Biochemist: What is the target, and where is the site?

Structural biologist: It is the toxin Doc from Candidatus Anoxychlamydiales bacterium, possibly just one domain of it. The site is a mostly helical surface with adjoining loops, mixing hydrophobic and polar side chains.

Biochemist: The target sequence is: MKTYFLSYEQILFIHKNQIKNYGGIYSIRDKNLLKSAIAQPKITFKGKYLHPNIFQMAAAYLFHIVNNHPFIDGNKRTGLVAALIFLEINNIVFKESNEKVEKNVLKIAQGKMDKNEIAIWLKSRSK

The starting binder, a nanobody, is: QVQLQESGGGLVQAGGSLRLSCAASGNTFFNYRMGWYRQAPGKEREFVAAIRRDGSTEYADSVKGRFTISRDNAKNTVYLQMNSLKPEDTAVYYCASVANLYWGQGTQVTVSS

Predicted complex (target, then binder):
């Protein structure tokens, strides 16, 4: 099974879209932290993905973009949308209420929700 | 940048048919999954149908059996064939890209009794 990952350029495009639509400063705060966050979903150890399934990989996008703070603005929204687009290009559709999404993304930013918990949440609301 | 342009809306009698089109231009990565949503006055925007690049489809229960979504990947265009139209199908119909990242401006469909 082949997994389709997001490129650096695709993440920048997502960020630009989120800033354009919802406001904030369109600027990268730390390019190295951005590259680090984007690399996490496809990191391997001993020839195997460190995040062994699609939901763990999506959780890595969300978690690391949010918590690395690579952009001046829009880190939470960009991290969320990156995870959702990653799921969709891999044939998974996530559906959740706006209230629950906002609550959980805030928990992630506060360090109250780890990657495993994020993956469970994403899976429970995906088809 | 991605642009989505709907066309094909109009006024039609109940029981009639319309075919909506959504032409996508720009970055083709974001048209991997395309969908139709609709919004009646005073109501929330609701899902109608979606189609992926591989041709797989999804429909809202309210339109199953009456609406058919299809796509022409060479033209970057998605179609919604709407048959057996009812007054409750009256709405502005919007085309949307993957994860609802991009929206068209909408096309009005009005179904008279």
């Amino acid at each position: 099974m082949k997994t389709y990952f997001l490129s650096y350029e695709q993440i920048l495009f997502i960020h630009k879209n989120q800033i354009k639509n919802y406001g904030g400063i369109y600027s990268i705060r730390d390019k190295n932290l951005l590259k680090s966050a984007i690399a996490q979903p496809k990191i391997t150890f001993k020839g195997k993905y460190l995040h062994p399934n699609i939901f763990q990989m999506a959780a890595a996008y969300l978690f690391h973009i949010v918590n690395n703070h690579p952009f001046i603005d829009g880190n939470k929204r960009t991290g969320l949308v990156a995870a959702l687009i990653f799921l969709e290009i891999n044939n998974i559709v996530f559906k959740e209420s706006n209230e629950k999404v906002e609550k959980n993304v805030l928990k992630i930013a506060q360090g109250k929700m780890d990657k495993n918990e994020i993956a469970i949440w994403l899976k429970s609301r995906s088809k | 940048q991605v642009q989505l342009q709907e066309s094909g809306g109009g006024l039609v009698q109940a029981g009639g048919s319309l075919r909506l089109s959504c032409a996508a231009s720009g970055n083709t990565f974001f048209n991997y999954r395309m969908g139709w949503y609709r919004q009646a006055p005073g109501k929330e925007r609701e899902f109608v149908a979606a189609i992926r690049r591989d041709g797989s489809t999804e429909y809202a229960d309210s339109v199953k059996g009456r609406f058919t979504i299809s796509r022409d990947n060479a033209k970057n265009t998605v179609y919604l064939q709407m048959n057996s139209l009812k007054p409750e199908d009256t709405a502005v119909y919007y085309c949307a890209s993957v994860a609802n990242l991009y929206w068209g401006q909408g096309t009005q469909v009005t179904v008279s009794s």

How does it sit?

Structural biologist: Numbering runs sequentially along each chain, not by an antibody scheme. In the binder's CDR1, Phe29 and Phe30 cover the target's Leu6, Gln10, Phe13, Ile14, Ile85 and Ile89, while CDR3 meets Asn17, Ile85 and Glu88. All structures and binding effects here are computed and would need testing by experiment. Each variant is compared with its parent, the best design up to that point.

Biochemist: What does Tyr32Phe + Ala99Val do to the binder?

Structural biologist: It comes out ahead in the prediction and becomes the parent. In CDR1, Phe32 keeps the target's Ile89 and adds Glu88. In CDR3, Val99 gives up alanine's backbone hydrogen bond to Glu88 but reaches Leu84 as well as Ile85, plausibly covering that hydrophobic patch better. The binder's Arg52 also gains a salt bridge to Glu88, so the credit is hard to assign.

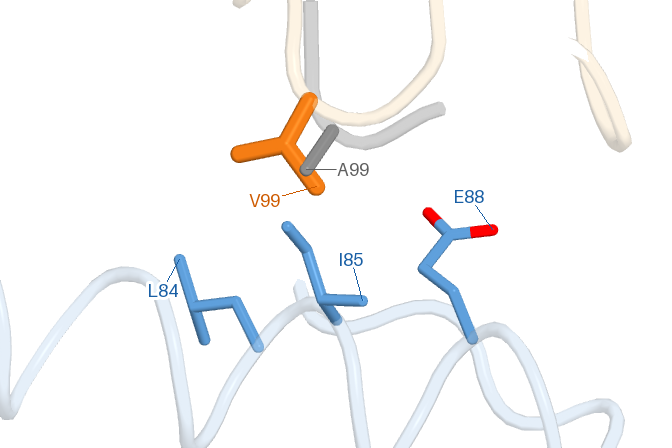
Ala99Val near the target's Leu84, Ile85 and Glu88, with the old side chain gray, the new one orange and target residues blue. The close-ups each come from a single predicted structure, whose polar contacts are dashed; the text counts only contacts that most of the models share.

Biochemist: And Arg52Met + Ser56Asn + Val98Ile?

Structural biologist: This variant is predicted to bind more tightly and takes over as parent. In CDR2, Met52 only grazes the target's Glu88 and Asn91, sacrificing the salt bridge, and position 56 makes no lasting contact either way. In CDR3, the larger Ile98 adds Ile85 to its Glu88 contact, and Val99 regains the backbone hydrogen bond to Glu88. A closer CDR3 fit may outweigh the lost charge pair.

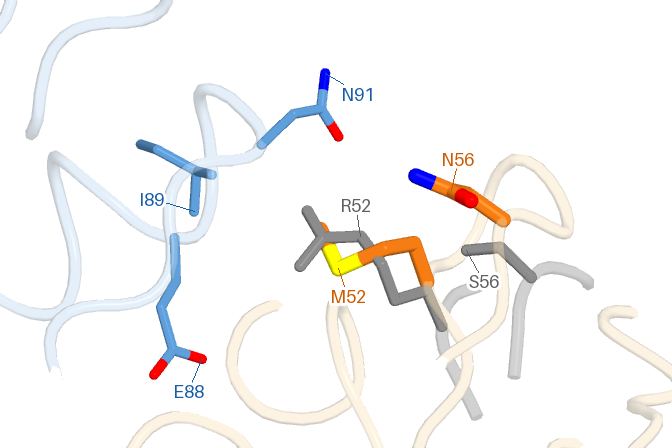
Arg52Met and Ser56Asn with the target's Glu88, Ile89 and Asn91.

Biochemist: What about Asn31Leu + Phe32Tyr, in CDR1?

Structural biologist: The pair is predicted to stabilize the complex greatly, and both mutations carry forward. Yet position 31 stays clear of the target, and the restored Tyr32 touches Ile89 just as phenylalanine does. The binder's Phe29 does shift from Ile89 toward Phe13 and Ile14. The loop may settle better, but the mutated residues' own contacts don't explain the gain.

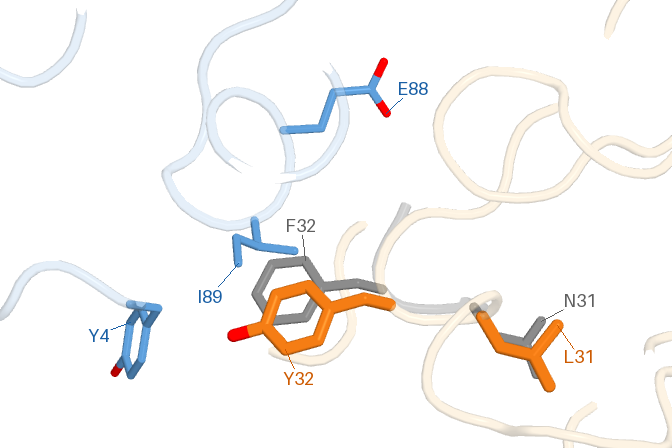
Phe32Tyr and Asn31Leu with the target's Tyr4, Glu88 and Ile89.

Biochemist: How does Met52His + Glu58Lys fare?

Structural biologist: It comes out ahead in the prediction, giving a new parent. Met52 in the outgoing parent rests against the target's Ile89; histidine keeps that contact, hydrogen-bonds to Ile89's backbone and touches Asn91. Where Glu58 only brushes Val93, lysine bonds to the backbone of Lys127. The binder's Asp54 and Asn56 also engage Asn91. Hydrogen-bonding side chains seem to suit this edge of the site.

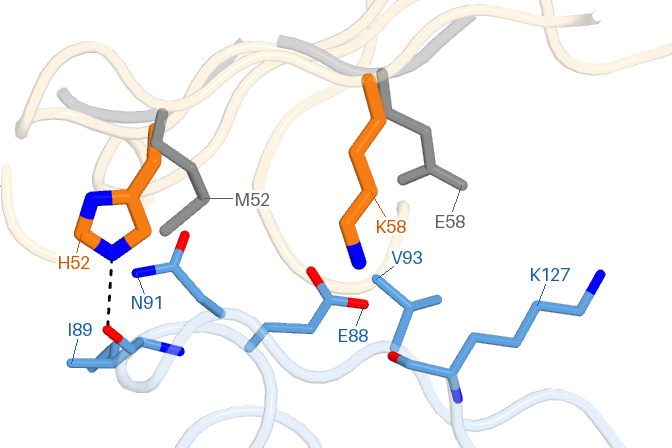
Met52His and Glu58Lys with the target's Glu88, Ile89, Asn91, Val93 and Lys127.

Biochemist: What happens with Phe29Ile + Leu101Tyr?

Structural biologist: Predicted binding is much weaker, so the parent stays. Ile29 keeps the target's Gln10, Phe13 and Ile85 but loses Leu6 and Ile14, probably because it cannot span what the ring does. In CDR3, Tyr101 trades leucine's hydrophobic contact with Val81 for a hydrogen bond to Gln18. Either change could be costly.

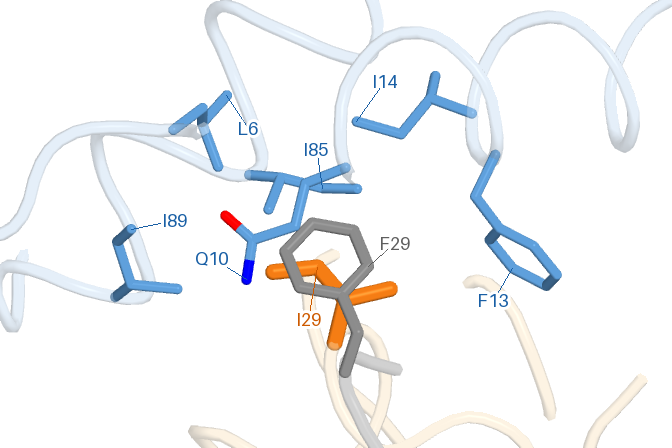
Phe29Ile with the target's Leu6, Gln10, Phe13, Ile14, Ile85 and Ile89.

Biochemist: And Val99His + Leu101Ala?

Structural biologist: That falls far behind in the prediction, with no reliable placement on the target. In the parent, Val99 nestles against Leu84, Ile85 and Glu88, and Leu101 meets Val81. A polar ring at one position and a stub at the other may both spoil this hydrophobic fit.

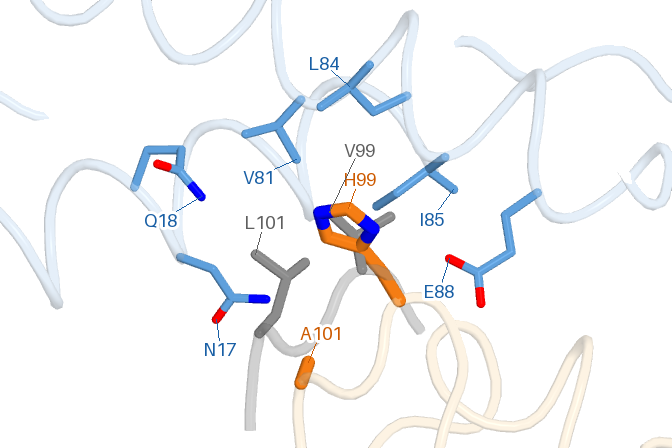
Val99His and Leu101Ala with the target's Asn17, Gln18, Val81, Leu84, Ile85 and Glu88.

Biochemist: What about Val99Trp + Tyr102Gln?

Structural biologist: They are predicted to destabilize the complex severely, and the docking is too uncertain to read new contacts. Tryptophan may be too bulky for valine's place beside the target's Leu84 and Ile85. Glutamine also replaces the CDR3 tyrosine that hydrogen-bonds to Asn17.

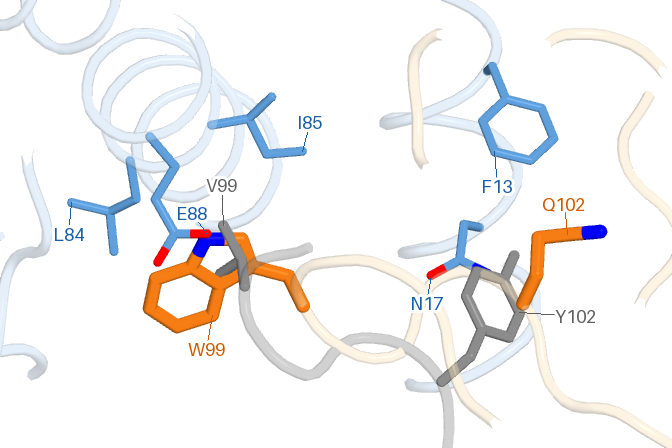
Val99Trp and Tyr102Gln with the target's Phe13, Asn17, Leu84, Ile85 and Glu88.

Biochemist: How about Arg33Leu + Asp54Ser?

Structural biologist: This variant is predicted to bind far more weakly. In the parent, CDR1's Arg33 forms a salt bridge with the target's Glu88; leucine still touches Glu88 but has no charge to pair with it. Ser54 loses aspartate's hydrogen bond to Asn91, and the binder's Phe29 slips off Phe13. The two missing polar links are likely contributors.

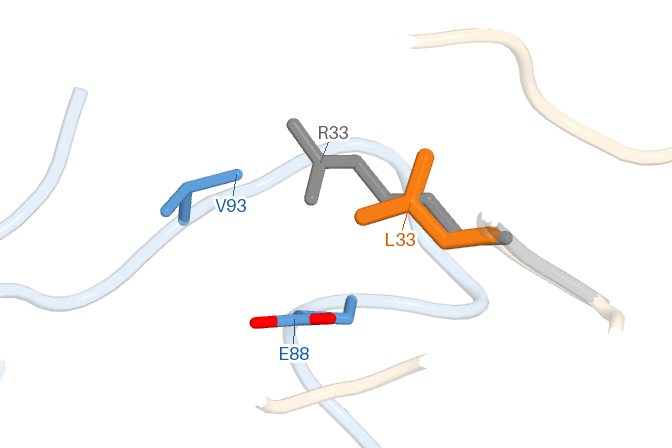
Arg33Leu with the target's Glu88 and Val93.

Biochemist: And Phe29Leu + Tyr102Gln?

Structural biologist: It comes out far behind in the prediction and has no dependable binding position. Leucine may not cover the target's Leu6, Phe13 and Ile14 as phenylalanine does. But the tyrosine bonding to Asn17 goes too, so neither mutation can be singled out.

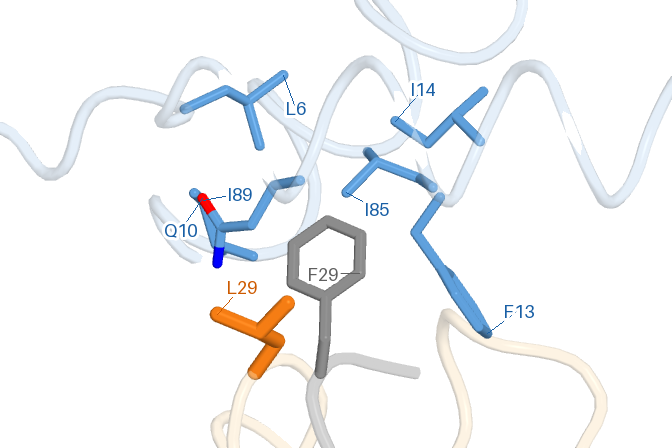
Phe29Leu with the target's Leu6, Gln10, Phe13, Ile14, Ile85 and Ile89.

Biochemist: What does Asn27Met + His52Tyr + Lys58Val do?

Structural biologist: A large destabilization is predicted, and the binder's placement is unclear. In the parent, CDR1's Asn27 lies against the target's Phe13, while His52 and Lys58 bond to the backbone at Ile89 and Lys127. Valine's side chain cannot make such a bond, and tyrosine may be too long to reproduce histidine's.

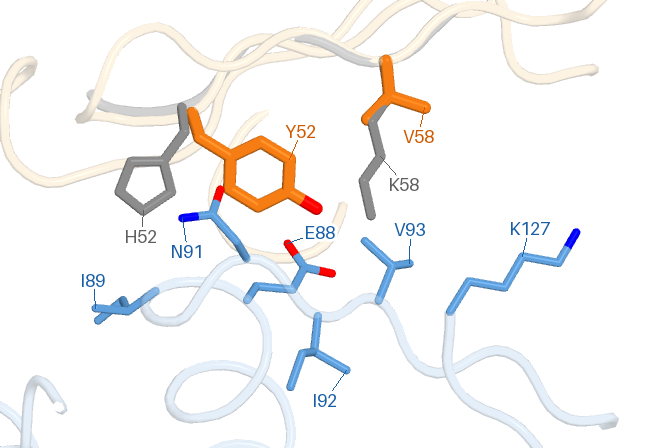
His52Tyr and Lys58Val laid onto the parent's pose, with the target's Glu88, Ile89, Asn91, Ile92, Val93 and Lys127.

Biochemist: And His52Ser + Asn56Ser?

Structural biologist: It is predicted to bind more weakly. Both serines only skim the target's Asn91, and histidine's contact and hydrogen bond with Ile89 disappear, as does the bond from the binder's Asp54 to Asn91. Polarity alone seems insufficient without the reach.

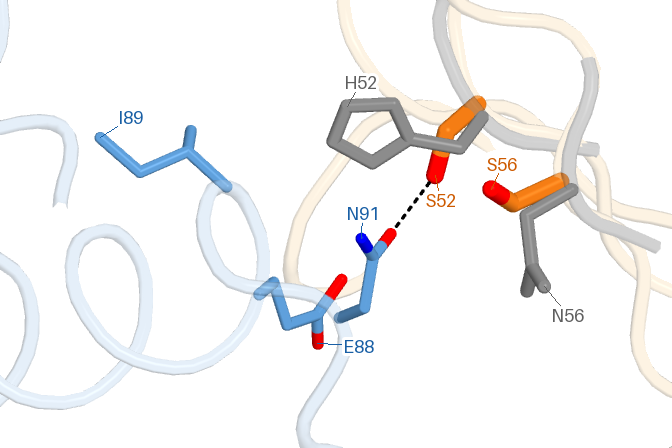
His52Ser and Asn56Ser with the target's Glu88, Ile89 and Asn91.

Biochemist: How does Lys58Arg + Leu101Ile fare?

Structural biologist: It lands far behind in the prediction, without a trustworthy arrangement of the chains. Arginine keeps the charge of the lysine that bonds to the target's Lys127, and isoleucine keeps the hydrophobicity of the leucine beside Val81. Shape may matter, but the contacts don't account for so large a drop.

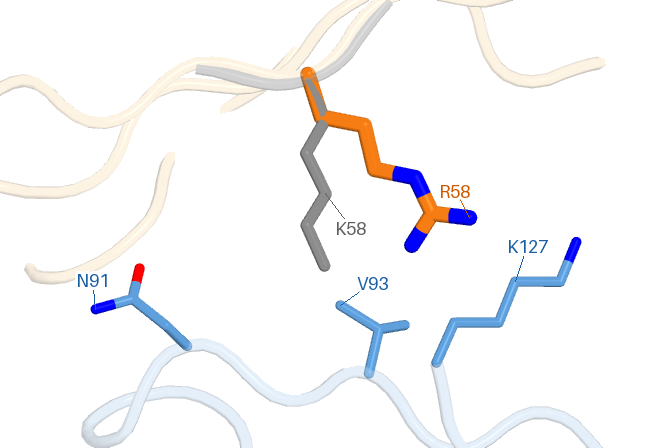
Lys58Arg laid onto the parent's pose, with the target's Asn91, Val93 and Lys127.

Biochemist: What about Arg33His + His52Arg + Lys58Ser?

Structural biologist: The three are predicted to destabilize the complex greatly. His33 offers the target's Glu88 a hydrogen bond in place of the salt bridge. Arg52 bonds to Asn91 but leaves Ile89, and Ser58 loses Lys127. The binder's Phe29 also loses Phe13 and Ile14, and Asp54 its bond to Asn91, so the new bonds apparently cannot make up the deficit.

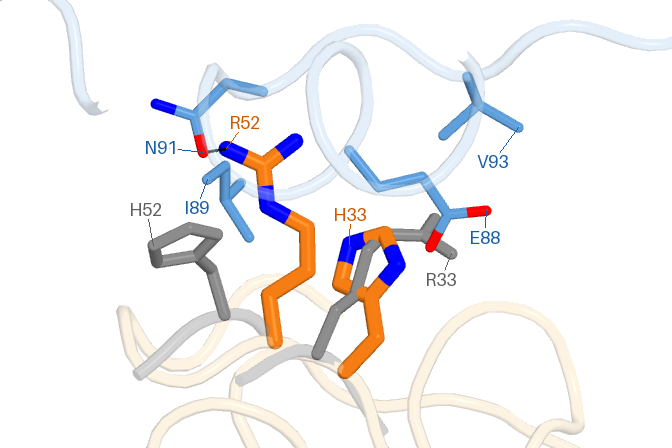
His52Arg and Arg33His with the target's Glu88, Ile89, Asn91 and Val93.

Biochemist: And His52Thr + Asp54Gly + Val99Ala?

Structural biologist: Much weaker binding is predicted. Thr52 loses the target's Ile89, and Gly54 has no side chain to bond with Asn91. Ala99 keeps Leu84 and the backbone hydrogen bond to Glu88 but no longer reaches Ile85. Shrinking all three probably loosens CDR2 and CDR3 together.

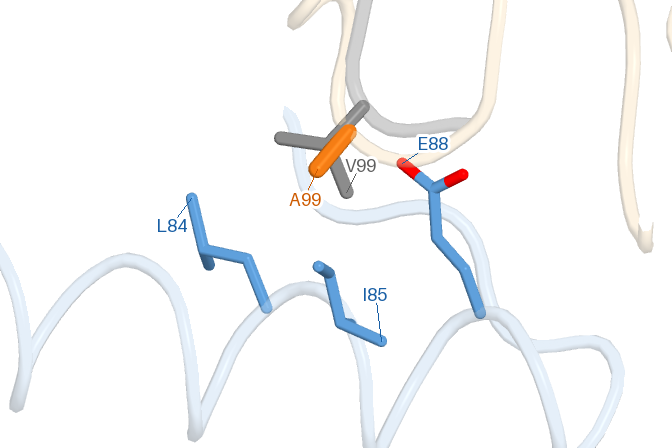
Val99Ala with the target's Leu84, Ile85 and Glu88.

Biochemist: What happens with Arg33Met + Ile98Thr?

Structural biologist: That variant comes out far behind in the prediction. Met33 spreads over the target's Glu88, Asn91 and Val93 but forms no salt bridge. Thr98 touches Ile85 and Glu88 as isoleucine does, though with less hydrophobic surface. The wider contact evidently doesn't make up for the change in chemistry.

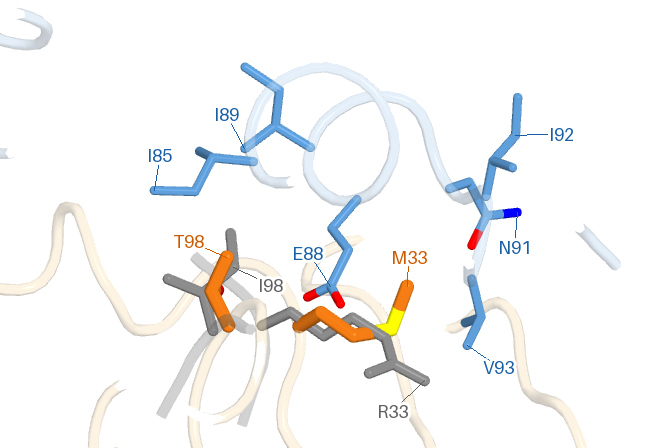
Arg33Met and Ile98Thr with the target's Ile85, Glu88, Ile89, Asn91, Ile92 and Val93.

Biochemist: And His52Asn + Val99Ala?

Structural biologist: It is predicted to bind much more weakly. Asn52 hydrogen-bonds to the target's Asn91 and the backbone of Glu88 but abandons Ile89, and the binder's Asp54 loses Asn91. Ala99 retains only its backbone bond to Glu88. Losing valine's fit against Leu84 and Ile85 may cost more than the new bonds return.

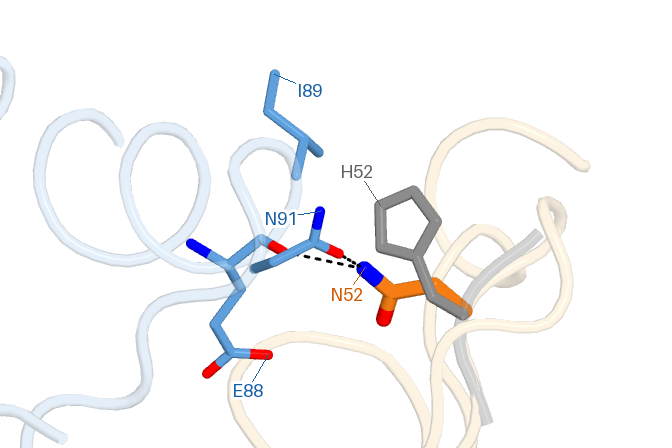
His52Asn with the target's Glu88, Ile89 and Asn91.

Biochemist: How about Phe29Trp + Leu101Phe + Tyr102Phe?

Structural biologist: These are predicted to destabilize the complex heavily, leaving the docking uncertain. Larger rings might crowd the target's Phe13 and Ile14 at position 29, or Val81 at position 101. Phe102 also lacks tyrosine's hydroxyl, the likely partner for Asn17.

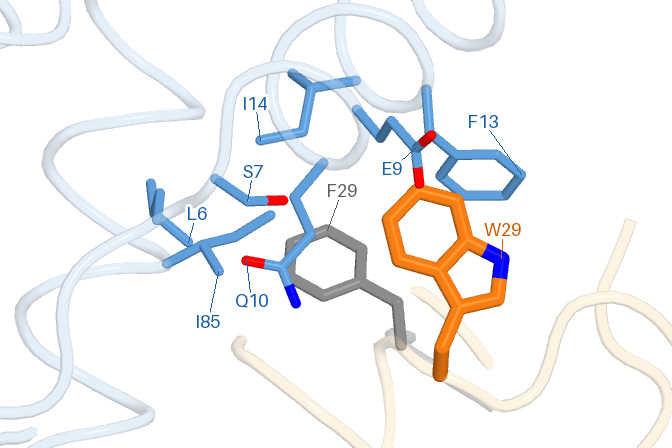
Phe29Trp with the target's Leu6, Ser7, Glu9, Gln10, Phe13, Ile14 and Ile85.

Biochemist: Which design is best overall?

Structural biologist: The parent that arises with Met52His + Glu58Lys. It comes out far ahead of the start in the prediction, with a confidently modelled interface, and carries Asn31Leu + Arg52His + Ser56Asn + Glu58Lys + Val98Ile + Ala99Val.

Its sequence is: QVQLQESGGGLVQAGGSLRLSCAASGNTFFLYRMGWYRQAPGKEREFVAAIHRDGNTKYADSVKGRFTISRDNAKNTVYLQMNSLKPEDTAVYYCASIVNLYWGQGTQVTVSS

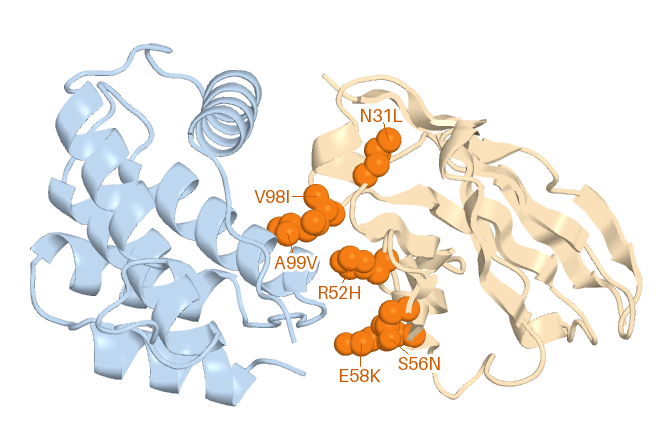
The whole final complex, with the target pale blue, the binder pale orange and side chains that differ from the start as orange spheres.

Biochemist: So what does this target want from a binder?

Structural biologist: Mutations come in groups here, so each preference is an inference. The predictions favor well-fitted hydrophobic side chains on the helices: the binder's Phe29 across the target's Leu6, Phe13, Ile14 and Ile85, Ile98 and Val99 around Leu84 and Ile85, and Leu101 at Val81. Around those, they favor polar groups with the right reach: Arg33 pairing with Glu88, His52 bonding to Ile89's backbone, Asp54 and Asn56 at Asn91, Lys58 at Lys127's backbone and Tyr102 at Asn17.

They disfavor replacing Phe29 or Leu101, even with similar residues, putting alanine or a ring at 99, removing the positive charge at 33, and shortening the CDR2 side chains. An extra hydrogen bond is not expected to help when it costs hydrophobic fit or an existing polar link.